# Reshaping a minibinder against a TusA family sulfurtransferase

An isoleucine sat in the middle of the binding site on the target, a TusA family sulfurtransferase from Tahibacter, projecting from a helix among polar and charged neighbours. A 74-residue minibinder covered it with its first and fourth helices.

Target sequence: MSVRGEDYDILVDARGLVCPQPLRLLRGALRHAQPGATICLVADDPHALIDVTAHCQRVGHGLIGEETQGTALRLLIRKRSD

Starting binder: LELILRFLRIVSRRFPEEEARRAVEFVLEALRNEGSASEEEVLEVMRIAAEKMKSEEIRRYFLYVYRQLKEFLA

This is the structural model for those sequences.
């Protein structure tokens, strides 16, 4: 059970952006994150979950959480440990 | 196989409508009934399911999923 505000190290707010921008912002955050860091991506484009899922599968990052927040989706990504 | 299942789950969560559930089940049955169905066979089943959809919104999303899966597997 999570306590509010402790599920991630980095917040990427991509609300209002359309494919492929949410994934591009996530990739930018992933490049600068430490291995094992947790990123929360917030997006309202329904394509974002598909894009992020495919990216994480290809590269090896963990898609460890997802939840709906109103009309937006919050995705929790853990950067792979090299 | 793992990515296919994840994508199908995403579709079902996005669209609780019966039309979407039927399409997802159609693809899932192909995966189970073929035993070791090839990736190309699964993609073809997905394309067929999408073409039968009446809701344009659901069909477009399902086709997007199909296209991303096809690109991933290529």
């Amino acid at each position: 059970m999570s306590v509010r505000g402790e599920d991630y190290d980095i917040l990427v707010d991509a609300r209002g952006l359309v494919c492929p921008q949410p994934l591009r912002l996530l990739r930018g955050a992933l490049r600068h994150a430490q291995p094992g860091a947790t990123i929360c991506l917030v997006a309202d484009d329904p394509h974002a979950l598909i894009d992020v899922t495919a990216h994480c599968q290809r590269v090896g990052h963990g898609l460890i959480g997802e939840e709906t927040q109103g009309t937006a989706l919050r995705l929790l990504i853990r950067k792979r440990s090299d | 196989l793992e990515l296919i299942l994840r994508f199908l789950r995403i579709v079902s969560r996005r669209f609780p409508e019966e039309e979407a559930r039927r399409a997802v089940e159609f693809v899932l049955e192909a995966l189970r009934n073929e035993g070791s169905a090839s990736e190309e066979e699964v993609l073809e089943v997905m394309r067929i399911a999408a073409e039968k959809m009446k809701s344009e919104e659901i069909r477009r999303y399902f086709l997007y999923v199909y296209r991303q899966l096809k690109e991933f597997l290529a």

All structures and changes in binding described here were computational predictions, not laboratory observations. Each candidate was made from the best design so far, called the parent, and compared with it. Residues belong to the binder unless marked as the target's.

## Around the target's Ile50

The first candidate carried leucine in place of Ile10, histidine in place of Tyr64 and aspartate in place of Glu71. Ile10 had rested on target Leu49, Ile50 and Thr53, Tyr64 had met target His47 and Ile50 and hydrogen-bonded to target Asp51, and Glu71 had grazed target Arg58. The candidate was far inferior by the score. It could not be placed reliably on the target, so no single mutation could be blamed.

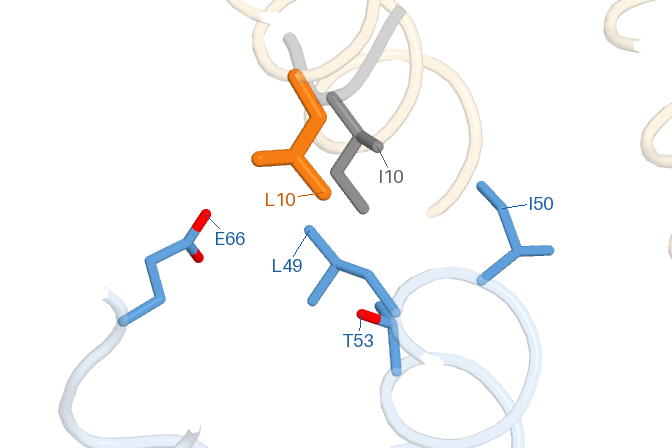
Leucine (orange) in place of Ile10 (gray), overlaid on the parent's pose, with target Leu49, Ile50 and Thr53 in blue. The close-ups each come from a single predicted structure, whose polar contacts are dashed; the text goes by what most predictions agree on, which may be fewer bonds.

Next came arginine in place of Leu5, alanine in place of Val65 and valine in place of Gln68. Leu5 had made no lasting contact, while the other two had leaned on target Ile50. Superior by the score, this candidate became the parent. Val68 kept its contact, Ala65 only brushed target Ile50, and Tyr64 gained packing against target Cys19 and Asp51. Valine may have suited the nonpolar isoleucine better than glutamine did, though its effect was not isolated.

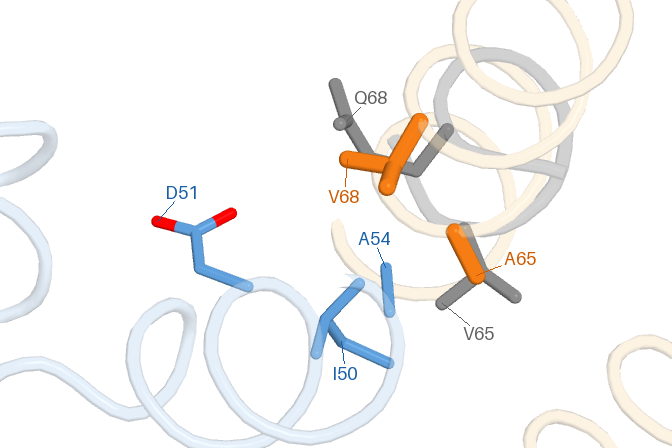
Valine in place of Gln68 and alanine in place of Val65, near target Ile50, Asp51 and Ala54.

Isoleucine in place of Phe7, valine in place of Ile10 and proline in place of Ala65 followed. Phe7 and Ile10 had both covered target Ile50 and Thr53, with Ala65 at the fringe. The result was far inferior by the score, with no dependable binding geometry. Proline lacks the backbone hydrogen that a helix needs and may have distorted helix 4.

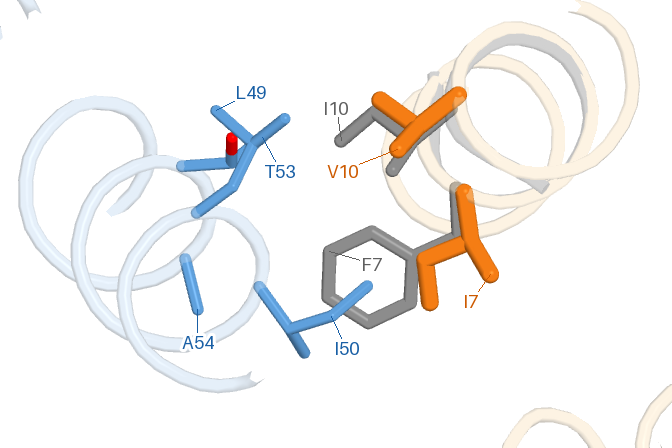
Valine in place of Ile10 and isoleucine in place of Phe7, overlaid on the parent's pose beside target Leu49, Ile50 and Thr53.

Glutamine in place of Phe7 and asparagine in place of Glu71 changed the ring over target Ile50 and Thr53 and the faint contact with target Arg58. By the score, the pair was greatly inferior. Its placement was uncertain, perhaps because a polar amide made a poor cover for nonpolar surface.

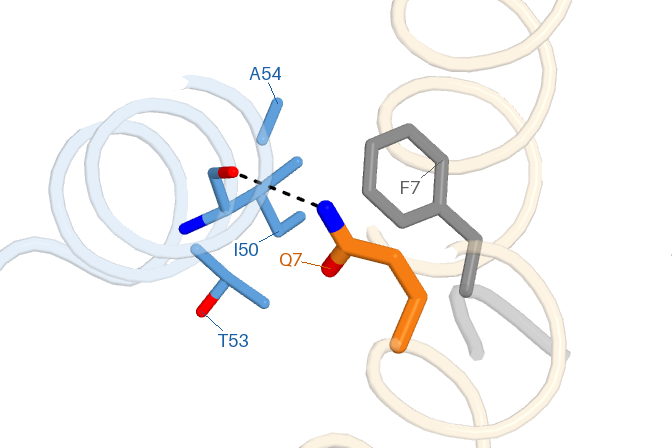
Glutamine in place of Phe7, with target Ile50, Thr53 and Ala54.

## Along the target's Thr53

Another candidate put histidine in place of Arg6, glutamine in place of Tyr64 and histidine in place of Phe72. Arg6 had touched target Thr53, Tyr64 had bonded to target Asp51, and Phe72 had lain across target Ala54, Gln57 and Arg58. It proved far inferior by the score and gave no trustworthy complex. Exchanging two large rings for smaller polar groups plausibly removed too much packing.

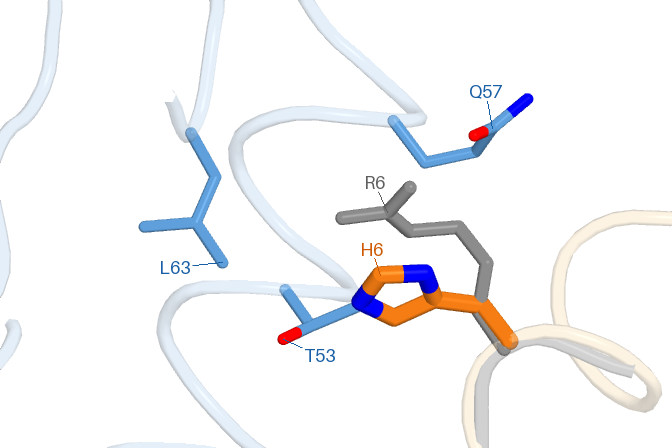
Histidine in place of Arg6, overlaid on the parent's pose near target Thr53, Gln57 and Leu63.

Leucine in place of Arg6 and of Phe7, both neighbours of target Thr53, came with glutamate in place of Ile58, which had no regular target contact. The score marked this set as far inferior, and its position was unresolved. If Ile58 supported the binder's own core, a charge there could have unsettled the fold.

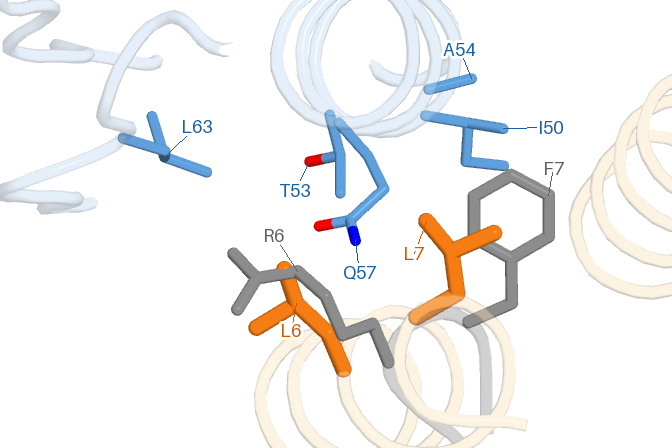
Leucine in place of both Phe7 and Arg6, with target Ile50, Thr53 and Gln57.

Tyrosine in place of Arg6, leucine in place of Phe7 and serine in place of Glu71 altered the same two neighbours and the light touch on target Arg58. This candidate was inferior by the score. Tyr6 still met target Thr53, Leu7 covered target Ile50 and Thr53, and Ser71 skimmed target Arg58, so the contacts did not explain the decline.

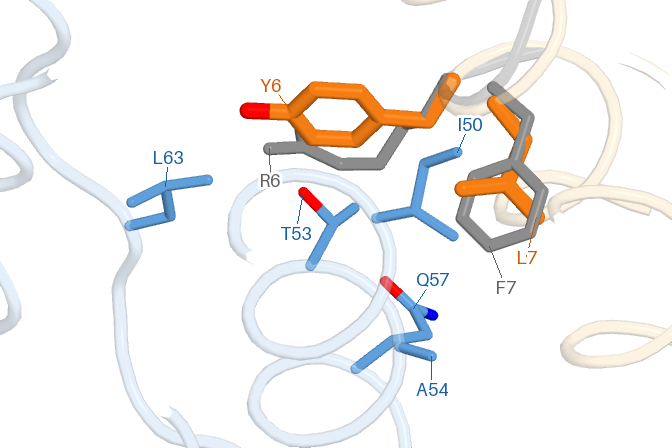
Leucine in place of Phe7 and tyrosine in place of Arg6, with target Ile50, Thr53 and Gln57.

## From the target's Pro46 to its Arg58

Tyrosine in place of Arg14 was combined with phenylalanine in place of Tyr64 and isoleucine in place of Phe72. Arg14 had rested on target Pro46, while Tyr64 and the backbone of Phe72 had hydrogen-bonded to target Asp51 and Arg58, respectively. The combination was inferior by the score. Tyr14 spread over target Asp44, Pro46, Leu49 and Leu73 and bonded to the target's backbone, and the salt bridge to target Glu66 passed from Arg13 to Arg6 and Arg9. However, Phe64, lacking a hydroxyl, kept only target His47, and Ile72 lost target Arg58. The losses on helix 4 may have outweighed the gains on helix 1.

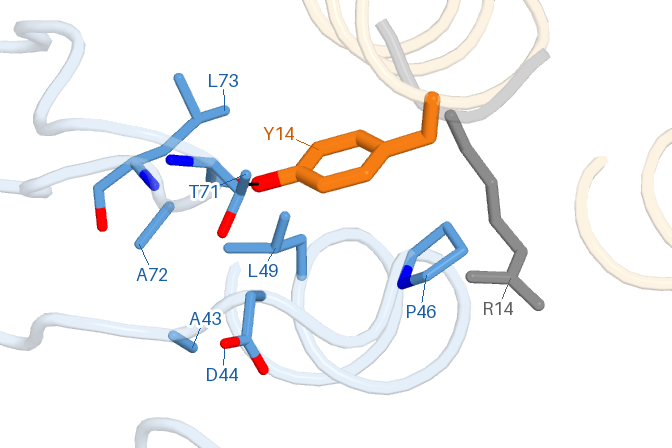
Tyrosine in place of Arg14, with the parent overlaid on the new pose, near target Asp44, Pro46, Leu49 and Leu73.

Histidine in place of Phe7, with asparagine in place of both Arg14 and Ala65, changed residues that had bordered target Pro46, Ile50 and Thr53. The outcome was far inferior by the score, without a credible arrangement of the chains. Polar groups at positions 7 and 65 probably matched target Ile50 poorly.

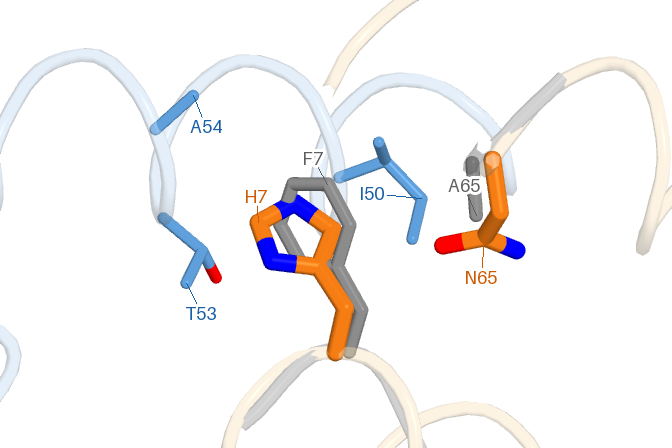
Histidine in place of Phe7 and asparagine in place of Ala65, overlaid on the parent's pose by target Ile50, Thr53 and Ala54.

The next candidate had glutamine in place of Arg6, tyrosine in place of Arg13 and tyrosine in place of Phe72. Arg6 had met target Thr53, Arg13 had paired with target Glu66, and Phe72 had reached target Ala54, Gln57 and Arg58. It was inferior by a wide margin in the score. No clear pose emerged, but tyrosine could not have supplied the salt bridge, which may have contributed.

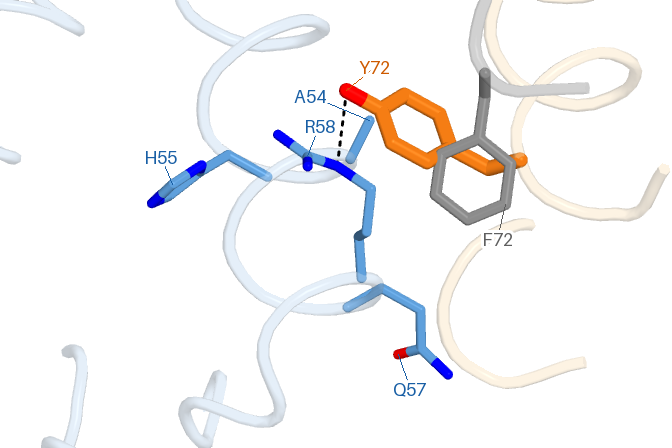
Tyrosine in place of Phe72, with target Ala54, Gln57 and Arg58.

Glutamate in place of Arg14, arginine in place of Tyr61 and tyrosine in place of Ala65 arrived together. Arg14 had adjoined target Pro46 and Ala65 had skimmed target Ile50, while Tyr61 had covered both of these and target His47, bonding to the proline's backbone. By the score this was far inferior, and the binder found no definite seat. Losing the Tyr61 ring or crowding position 65 could have been responsible.

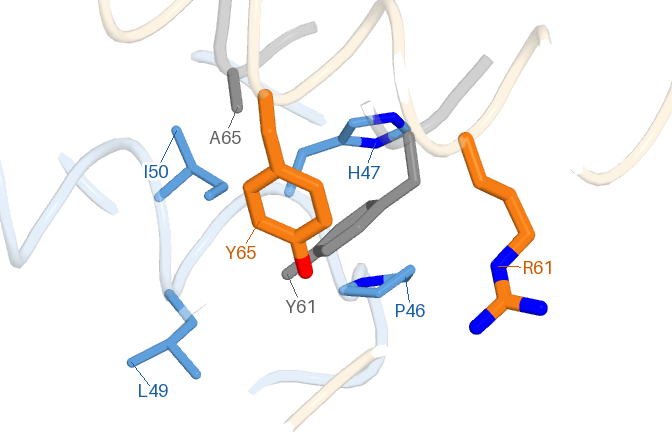
Arginine in place of Tyr61 and tyrosine in place of Ala65, overlaid on the parent's pose near target Pro46, His47 and Ile50.

Tyrosine in place of Phe7, aspartate in place of Glu71 and lysine in place of Phe72 altered the cover over target Ile50 and two neighbours of target Arg58. The candidate came out far inferior by the score, with its contacts undetermined. A hydroxyl may have been costly to bury, and lysine may have been repelled by the target's arginine.

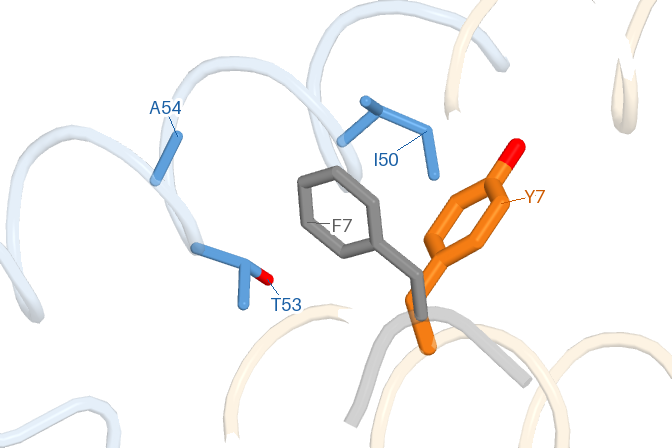
Tyrosine in place of Phe7, overlaid on the parent's pose beside target Ile50, Thr53 and Ala54.

## The target's Asp51 and its helix

Leucine in place of Arg6, arginine in place of Glu44 and histidine in place of Tyr64 were tried next. Arg6 had touched target Thr53, Glu44 on helix 3 had no steady partner on the target, and Tyr64 had contacted target Cys19, His47, Ile50 and Asp51. The candidate was superior by the score, and all three mutations were carried forward. His64 kept the hydrogen bond to target Asp51 and the packing on target His47 and Ile50. Leu6 met target Thr53, Ala65 settled against target Ile50, and Arg44 stayed off the interface. Histidine apparently supplied both ring and donor in less space, though the credit could not be divided.

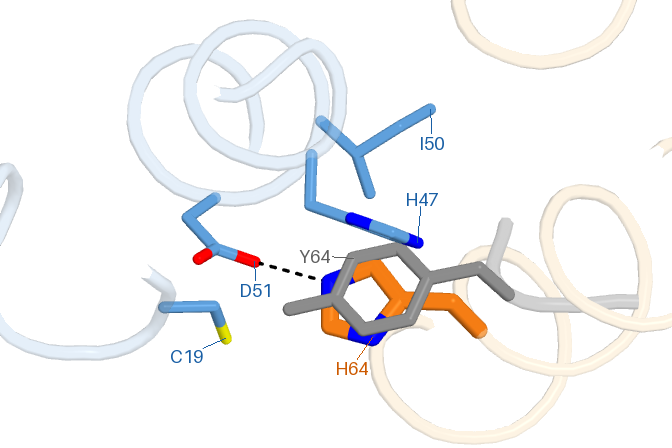
Histidine in place of Tyr64, with target Cys19, His47, Ile50 and Asp51.

Leucine in place of Phe7 was then paired with arginine in place of Asn33. Phe7 had covered target Ile50, Thr53 and Ala54, whereas Asn33 on helix 2 had made no persistent contact. The score rated the pair superior, making it the parent. Leu7 held target Ile50 and Thr53, and Arg33 gained no contact. Ile10 and Ala65 eased off target Ile50, and Arg14 left target Pro46, so the contacts did not account for the gain. Leu7 had also appeared in two inferior candidates, a reminder that an outcome belongs to the whole combination.

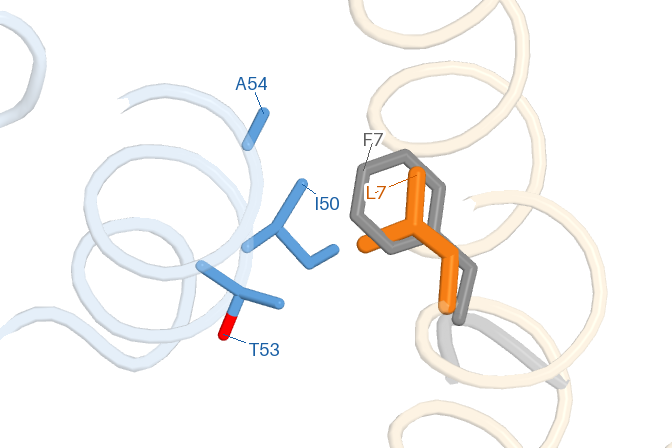
Leucine in place of Phe7, with target Ile50, Thr53 and Ala54.

Arginine in place of His64 and phenylalanine in place of Leu73 changed the partner of target Asp51 and a residue that had only brushed target Arg58. This was far inferior by the score and yielded no reliable pose. Although arginine can pair with aspartate, its long, flexible chain may not have fitted where a ring had sat.

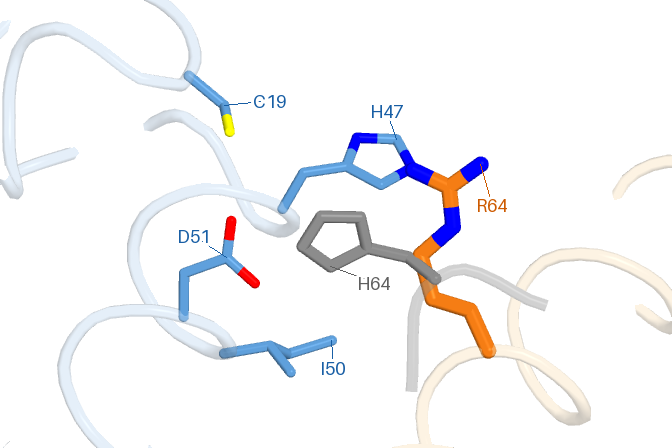
Arginine in place of His64, with target Cys19, His47, Ile50 and Asp51.

Glutamate in place of Ala65 accompanied tyrosine in place of Glu71. Ala65 had grazed target Ile50, and the backbone of Glu71 had bonded to target Arg58. The pair was greatly inferior by the score, with no settled placement. A charge beside the target's isoleucine was a likely liability, as was removing an acid near its arginine.

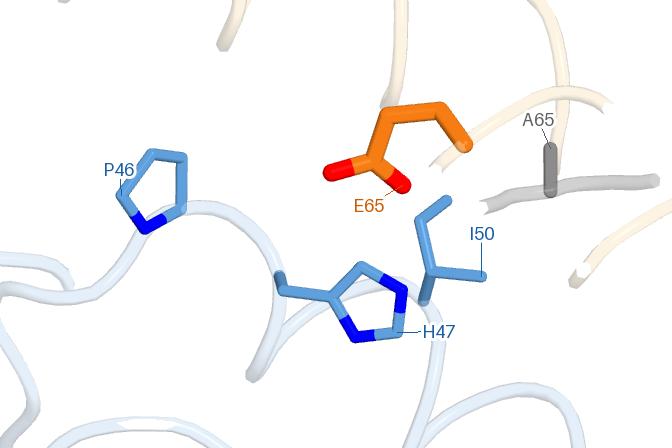
Glutamate in place of Ala65, with target Pro46, His47 and Ile50.

Alanine in place of Leu6 came with valine in place of Ala65 and lysine in place of Leu73. Leu6 had rested on target Thr53, and the others had lightly touched target Ile50 and Arg58, respectively. By the score, the candidate was far inferior. Val65 and Ile10 packed against target Ile50 and Arg14 regained target Pro46, but Ala6 and Lys73 made no lasting contact, and Glu71 lost its bond to target Arg58. Extra packing at the centre apparently did not repay those losses.

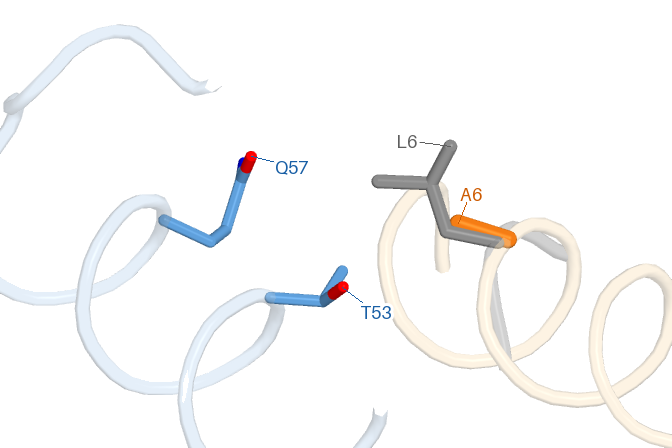
Alanine in place of Leu6, with target Thr53 and Gln57.

## The interface as a whole

The best design was the candidate that added Leu7 and Arg33 to the inherited Arg5, Leu6, Arg44, His64, Ala65 and Val68. It was far superior to the starting binder by the score, and its interface was predicted with confidence.

Final binder: LELIRLLLRIVSRRFPEEEARRAVEFVLEALRREGSASEEEVLRVMRIAAEKMKSEEIRRYFLHAYRVLKEFLA

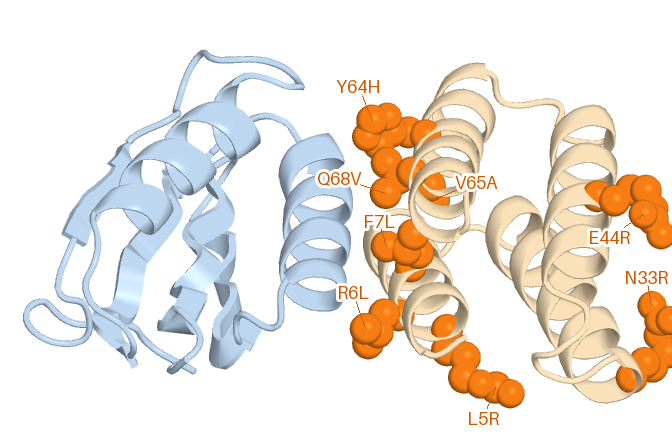
The final complex, with the target in pale blue, the binder in pale orange and the side chains changed from the start as orange spheres.

The predictions favored nonpolar side chains along the target's helix: Leu7 and Val68 on target Ile50, and Leu3, Leu6, Leu7 and Ile10 around target Thr53. Beside these, they favored rings able to donate hydrogen bonds, Tyr61 to the backbone of target Pro46 and histidine or tyrosine at position 64 to target Asp51. At the edges, Arg13 paired with target Glu66, Phe72 lay on target Gln57 and Arg58, and the backbone at positions 71 and 72 bonded to that arginine.

Since mutations were always tested in groups, the cautions remained inferences. Predicted binding was poorer in candidates with a polar residue at position 7, anything but alanine at position 65, a side chain lacking either ring or donor at position 64, a charge at position 58, or a replacement for Ile10, Tyr61 or Phe72.